Researcher: The target is Complex 1 LYR protein domain-containing protein, from Metazoa, possibly a single domain of it: MTSGVTKRQVLSMYKLLMREAEKFPNYNFRSYALRRIRDGFKENKALTDLKQIKQQYEFATENLSIIKRQVIIPS

The starting nanobody, numbered sequentially along its chain, is: QVQLQESGGGLVEAGGSLRLSCLGSGLKYPLEQSGWFRQAPGKEREFVASIDAKTGTTNYADSVKGRFTISRDNAKNTVYLQMSSLKPEDTAVYYCAGLDRFLVLVWGQGTQVTVSS

Predicted structure:
């Protein structure tokens, strides 16, 4: 039995990451973030090791939480 | 604890100059985008300038173009903001910020710049 992550879950996670990264307040920071997320998605699609795929997915979920918190500039 | 530390702030007369420094230390990964933001009393924090670590590409807020210059020294892990022709409206707390390859955004504690007329 695999505890693996499905292709649909991976795609959905990277779509969420892209949506949150669009909220970065500076063009250069935002453009960099979007490129990194796209590159991360391409890297995940090339993986065949289920442990590596799961590790990358879990890292992406941690990044999503960090990005959501960070796009709100502290007052 | 503090991974970005600003210095160089202070009181300066209008028309004067200051150079801010932002030293990175204890960072888990090198910053790939770095920049300066500022917050005046009662206002939201606003973008001032940014620089890409690999390309050196810079960007500036319209209000500071031609007066401020951002630069970085990779060997010292330091980002600078050279401010010239300072105006009273430049008075703010200036924050250094950076973004690493894993999209972690790091902020400094800020340094006060006060421009008197």
């Amino acid at each position: 039995m695999t505890s693996g992550v499905t292709k649909r879950q991976v795609l959905s996670m990277y779509k969420l990451l892209m949506r949150e990264a669009e909220k970065f307040p500076n063009y250069n920071f935002r453009s960099y973030a979007l490129r990194r997320i796209r590159d991360g998605f391409k890297e995940n699609k090339a993986l065949t090791d289920l442990k590596q795929i799961k590790q990358q997915y879990e890292f992406a979920t941690e990044n999503l939480s960090i990005i959501k918190r960070q796009v709100i500039i502290p007052s | 604890q503090v991974q970005l530390q600003e210095s160089g702030g202070g009181l300066v007369e209008a028309g004067g100059s200051l150079r801010l420094s932002c030293l990175g230390s204890g960072l888990k990964y090198p910053l790939e985008q770095s920049g300066w933001f500022r917050q005046a009393p009662g206002k939201e924090r606003e973008f001032v300038a940014s620089i890409d670590a690999k390309t050196g590409t810079t960007n500036y807020a319209d209000s500071v173009k031609g007066r401020f210059t951002i630069s970085r020294d990779n060997a010292k892990n330091t980002v600078y903001l050279q401010m010239s022709s300072l105006k009273p409206e430049d008075t703010a707390v200036y924050y250094c910020a950076g973004l690493d390859r894993f999209l972690v955004l790091v902020w400094g504690q800020g340094t006060q710049v006060t421009v008197s007329s």

Modeller: All structures and outcomes here come from a structure prediction model, and none has been tested experimentally.

Researcher: What comes of tryptophan in place of Gln33 in the binder's CDR1, with threonine in place of Leu105 in CDR3?

Modeller: The calculation strongly favors this variant, which becomes the current lead. Trp33 meets target Asn28, Phe29 and Tyr32, as glutamine does, but offers a broad aromatic face. Thr105 keeps leucine's contacts with target Phe29 and Gln70 and adds a hydrogen bond to Gln70. The pose also shifts: binder Glu32 gains a salt bridge to target Arg36, while binder Ser50 loses its hydrogen bond to Asn28. Neither substitution can be credited alone.

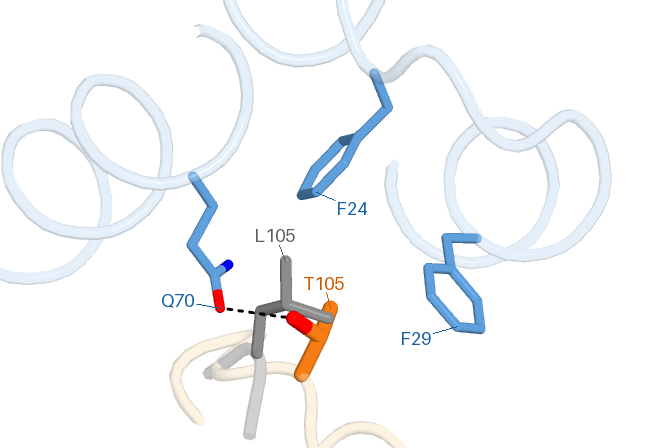
Threonine in place of Leu105 near target Phe24, Phe29 and Gln70, with the old side chain gray, the new orange and the target blue. Throughout, dashed lines are the polar contacts of just the one model drawn; the text counts only contacts that most of the models share.

Researcher: And tryptophan in place of Asp100 with leucine in place of Phe102, both in CDR3?

Modeller: They come out far behind in the prediction, with no reliable placement. In the lead, Asp100 only grazes target Arg36, while Phe102 lies against target Phe59, Glu62 and Ile66. Either loss could matter.

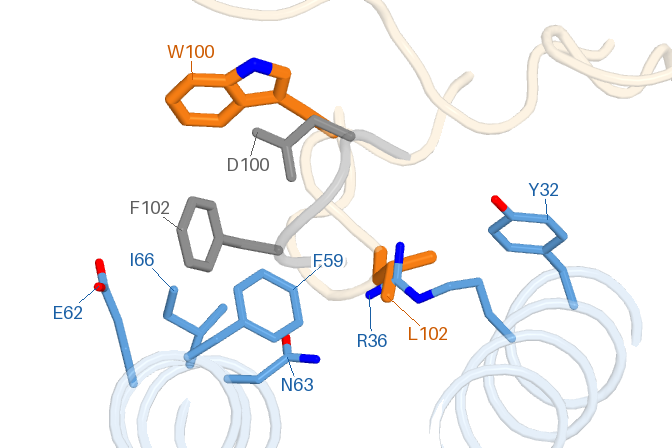
Trp100 and Leu102 overlaid on the lead's pose, near target Arg36, Phe59, Glu62 and Ile66.

Researcher: What about just serine in place of Asp100?

Modeller: It is heavily disfavored, and the pose becomes uncertain. Aspartate's marginal contact doesn't explain that. It may support the loop's shape or complement this positively charged part of the target.

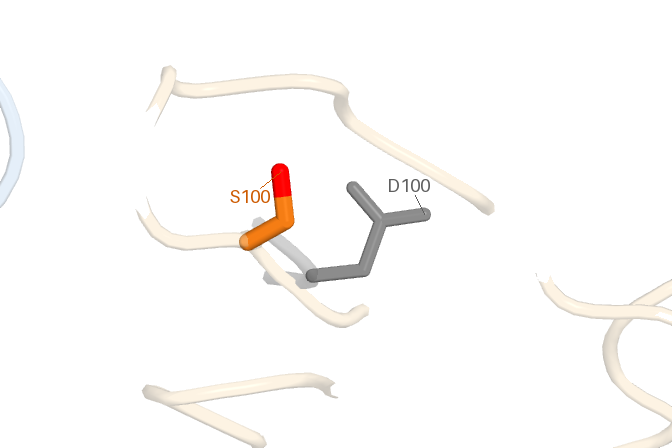
Serine in place of Asp100, with no target residue close enough to draw.

Researcher: Aspartate in place of Leu99, and leucine in place of Val104, within CDR3?

Modeller: That variant falls far behind, without a dependable pose. The lead's Leu99 touches target Phe29, and Val104 touches target Ile66. A charge beside Phe29 is plausibly costly, though extra bulk at 104 may contribute.

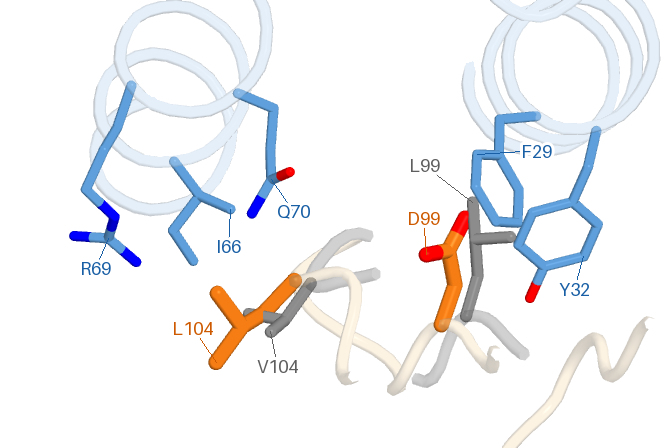
Asp99 and Leu104 with target Phe29, Tyr32, Ile66, Arg69 and Gln70.

Researcher: In CDR2, how does arginine in place of Asp52 fare?

Modeller: The calculation strongly disfavors it and cannot place the binder confidently. Asp52 merely brushes target Tyr32, but target Arg35 is nearby and might repel an arginine.

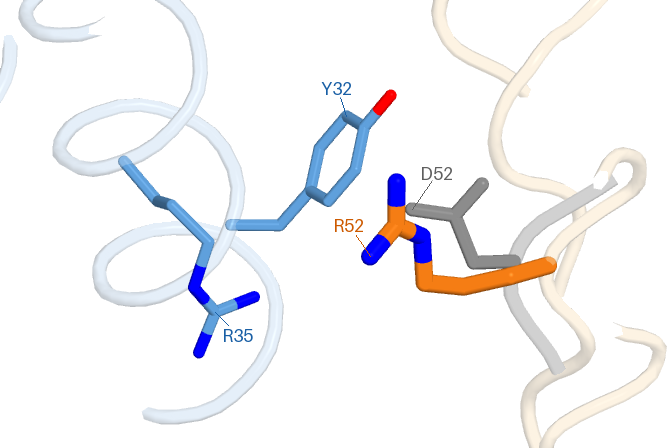
Arginine in place of Asp52 beside target Tyr32 and Arg35.

Researcher: And histidine in place of Leu103, in CDR3?

Modeller: It comes out far behind, with no trustworthy pose. Leu103 nestles among target Tyr32, Ala33, Arg36 and Ile67, its backbone hydrogen-bonded to Gln70. A polar ring probably suits this largely hydrophobic pocket poorly.

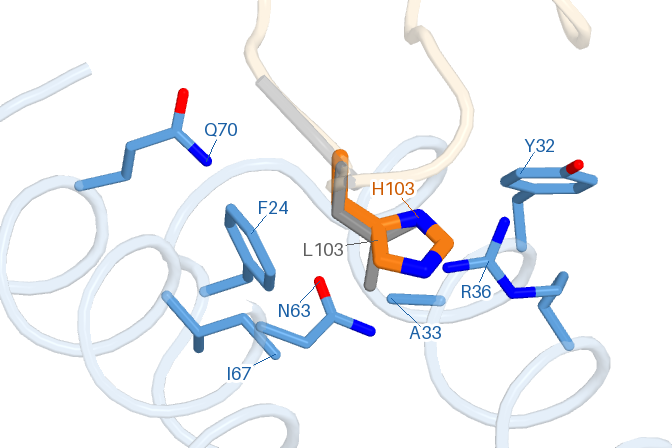
His103 overlaid on the lead's pose, among target Tyr32, Ala33, Arg36, Ile67 and Gln70.

Researcher: Suppose tryptophan in place of Asp100 comes with tyrosine in place of Arg101?

Modeller: The pair is disfavored. Trp100 finds no consistent partner. Tyr101 keeps arginine's contact with target Phe59 and hydrogen-bonds to target Glu62, but loses the backbone hydrogen bond to Arg36. Binder Phe102 also moves from Glu62 and Ile66 toward Arg36 and Ile37. A pose is therefore possible without Asp100, with the loop seated differently.

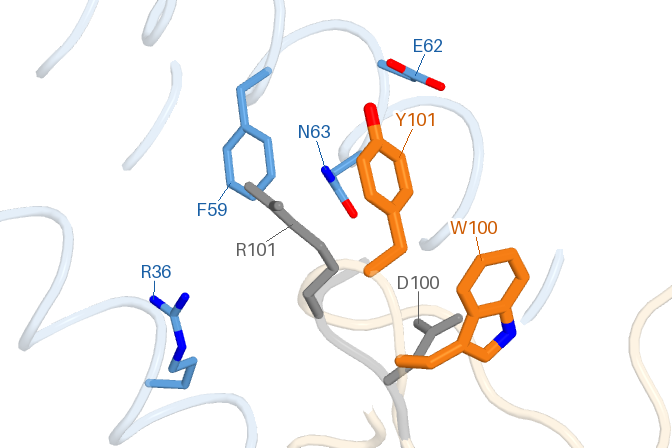
Trp100 and Tyr101 with target Arg36, Phe59, Glu62 and Asn63.

Researcher: What about serine in place of both Asp52 and Leu99?

Modeller: The prediction puts that far behind and leaves the pose unresolved. Serine removes both the charge near target Arg35 and the hydrocarbon against target Phe29, and their effects can't be separated.

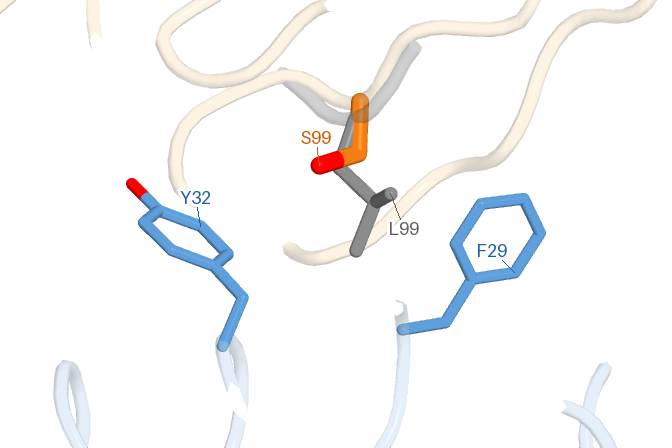
Ser99 overlaid on the lead's pose, near target Phe29 and Tyr32.

Researcher: Phenylalanine in place of Trp33, with glutamate in place of Asp52?

Modeller: This variant comes out behind. Phe33 keeps the same target neighbors, and the longer Glu52 rests on target Tyr32 and forms a salt bridge with Arg35. However, binder Phe37, Leu103 and Thr105 lose contact with target Asn28, Tyr32 and Phe29, respectively, suggesting a looser fit overall.

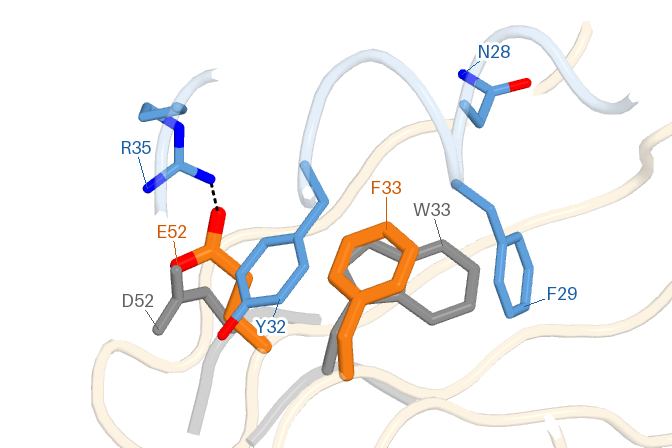
Phe33 and Glu52 with target Asn28, Phe29, Tyr32 and Arg35.

Researcher: How about leucine in place of Glu32 and methionine in place of Asp100?

Modeller: They are strongly disfavored, and no credible pose emerges. Both acids near target Arg36 disappear, along with Glu32's salt bridge, so lost charge pairing is a plausible cause.

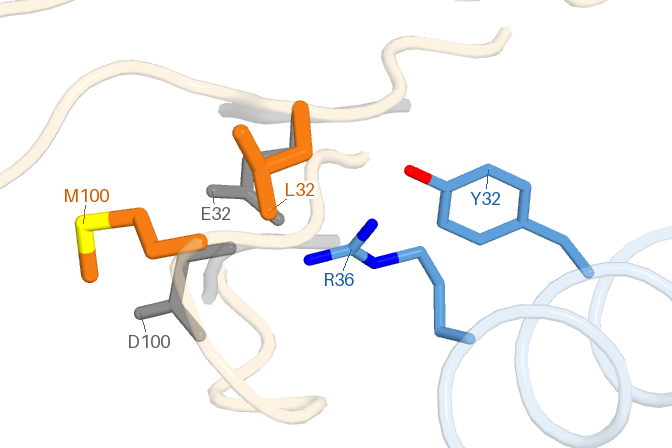
Leu32 and Met100 with target Tyr32 and Arg36.

Researcher: And lysine in place of Arg101?

Modeller: Lysine comes out ahead and joins the current lead. Like arginine, it touches target Phe59 and makes a backbone hydrogen bond to Arg36. The contacts don't explain the gain, though a slimmer tip may sit more easily near that target arginine.

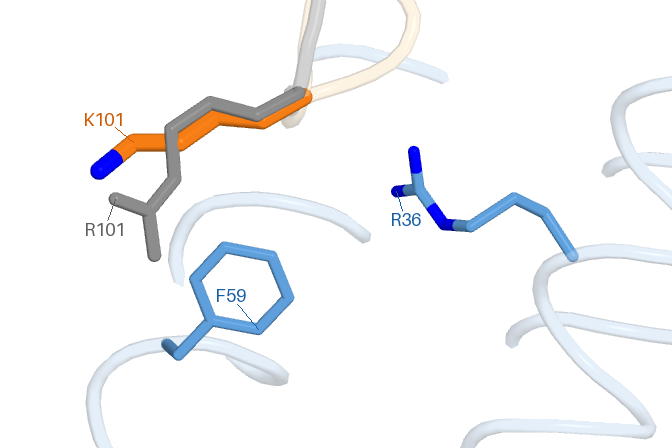
Lysine in place of Arg101 beside target Arg36 and Phe59.

Researcher: What does isoleucine in place of both Leu99 and Phe102 do?

Modeller: The calculation disfavors it. Position 99 trades target Phe29 for Tyr32, and Ile102 keeps target Phe59 and Ile66 but loses Glu62 and Asn63. Binder Phe37 also leaves Phe29. These losses seem to outweigh the gains, which include a salt bridge from binder Asp52 to Arg35.

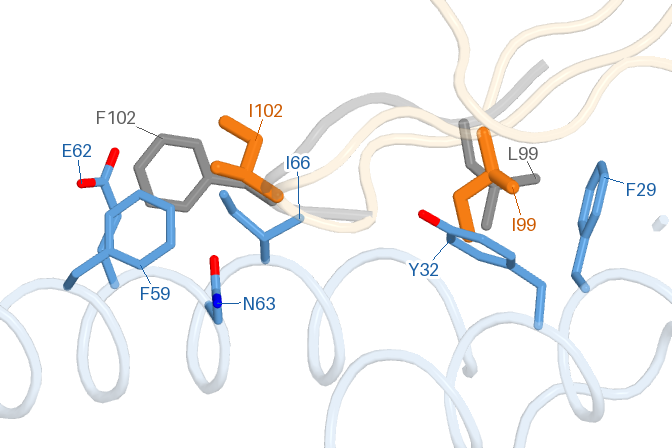
Ile99 and Ile102 with target Phe29, Tyr32, Phe59, Glu62, Asn63 and Ile66.

Researcher: Threonine in place of Val104?

Modeller: That is favored, and the current lead now includes it. Valine leans on target Ile66, whereas threonine only skims Ile66 and Gln70, and binder Asp52 gains the salt bridge to target Arg35. A similarly shaped, more polar residue may suit this edge position, but the local contacts give no clear reason.

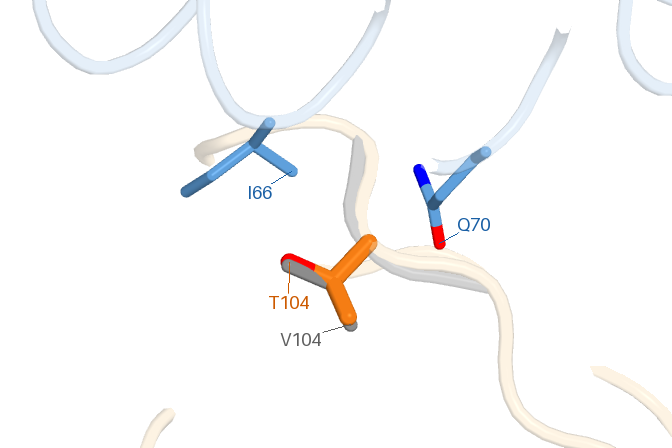
Threonine in place of Val104 near target Ile66 and Gln70.

Researcher: And isoleucine in place of both Phe102 and Leu103?

Modeller: The variant lands far behind in the prediction. Ile102 retains phenylalanine's partners, while Ile103 exchanges target Tyr32 for Phe24 and Arg36. Binder Lys101 loses its backbone hydrogen bond to Arg36. Branching near the backbone may distort the loop, despite a new salt bridge from binder Lys28 to target Glu62.

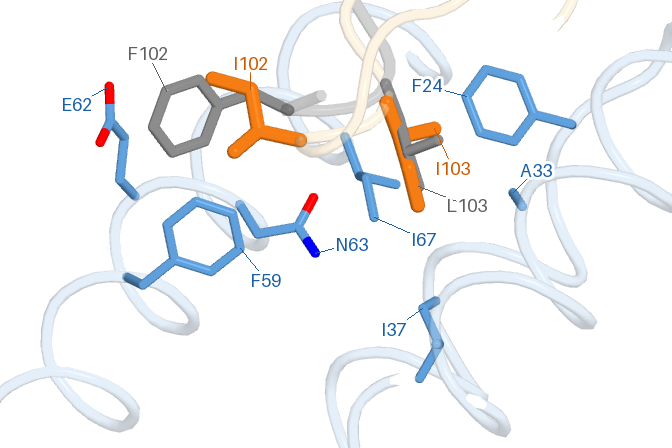
Ile102 and Ile103 with target Phe24, Ala33, Ile37, Phe59, Glu62 and Ile67.

Researcher: Glutamine in place of Lys101, with phenylalanine in place of Leu103?

Modeller: The calculation disfavors this by a wide margin. Gln101 preserves lysine's contacts but drops its charge. Phe103 reaches target Phe24 and Arg36 yet loses the backbone hydrogen bond to Gln70, and binder Asp52 parts from Arg35. The ring may be too bulky, though glutamine could share responsibility.

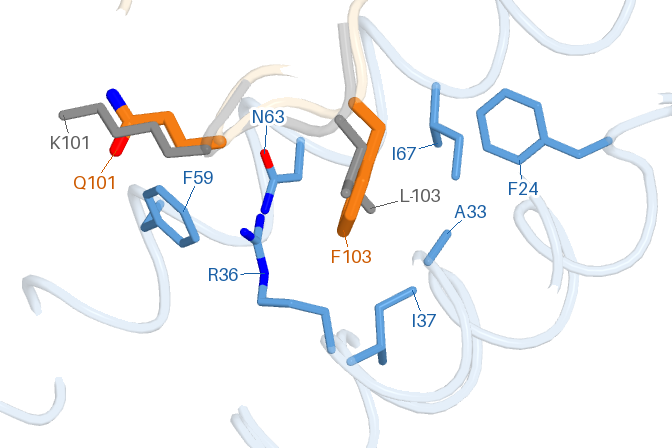
Gln101 and Phe103 with target Phe24, Ala33, Arg36, Ile37, Phe59 and Ile67.

Researcher: What about isoleucine in place of Leu99 on its own?

Modeller: It comes out behind. Ile99 keeps target Phe29 and adds Tyr32, but binder Phe102 loses target Asn63. Side-chain shape here seems to affect how the rest of CDR3 sits.

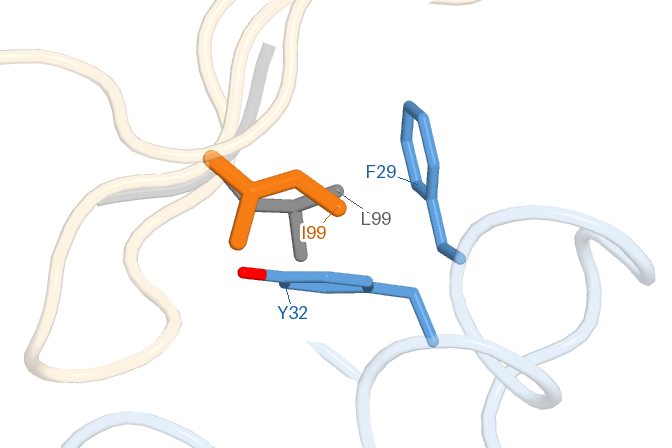
Isoleucine in place of Leu99 beside target Phe29 and Tyr32.

Researcher: And lysine in place of Leu99?

Modeller: Lysine is heavily disfavored, with no convincing pose. It puts a charge where leucine meets target Phe29, probably a poor match for that aromatic surface.

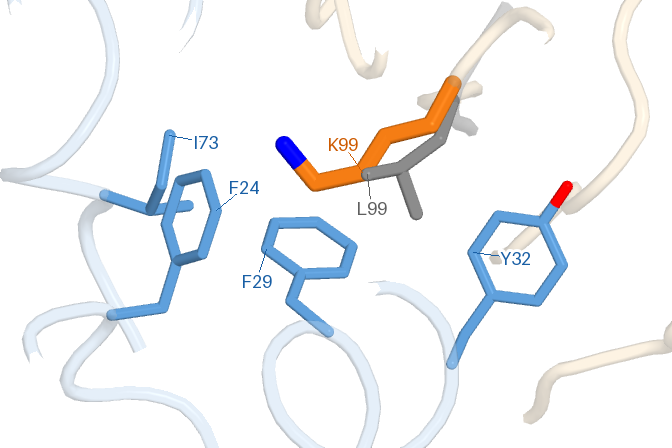
Lysine in place of Leu99 near target Phe24, Phe29, Tyr32 and Ile73.

Researcher: Which design is best overall?

Modeller: The one carrying Trp33, Lys101, Thr104 and Thr105, which comes out far ahead of the start and has a confidently predicted interface: QVQLQESGGGLVEAGGSLRLSCLGSGLKYPLEWSGWFRQAPGKEREFVASIDAKTGTTNYADSVKGRFTISRDNAKNTVYLQMSSLKPEDTAVYYCAGLDKFLTTVWGQGTQVTVSS

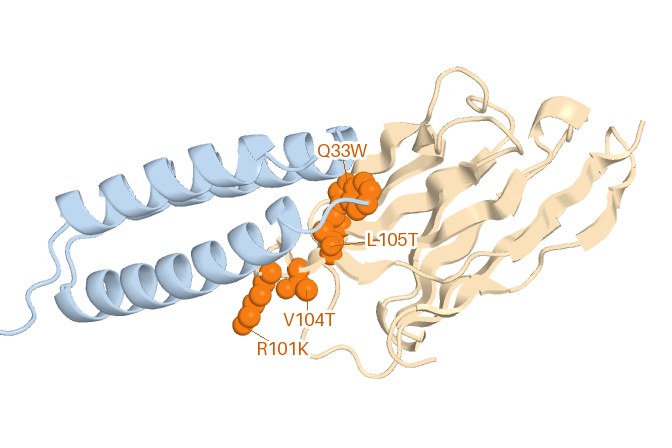
The final complex, with the target pale blue, the binder pale orange and the changed side chains as orange spheres.

Researcher: So what does this target want from a binder?

Modeller: The predictions favor hydrophobic cover for target Phe29, supplied by binder Trp33, Leu99 and framework residues Phe37 and Trp107. Leucine at 103 suits the pocket formed by target Tyr32, Ala33, Ile37 and Ile67, and Phe102 spans the surface from Phe59 to Ile66.

Around that core, they favor acids at binder positions 32 and 52, paired with target Arg36 and Arg35, and keeping Asp100 despite its minimal contact. Lysine suits 101, and threonine suits 104 and 105, with positions 103 and 105 hydrogen-bonding to target Gln70.

They argue against charge or isoleucine at 99, arginine at 52, and rings at 103. Extra contacts alone are a poor guide, since several variants gain some and still fall behind.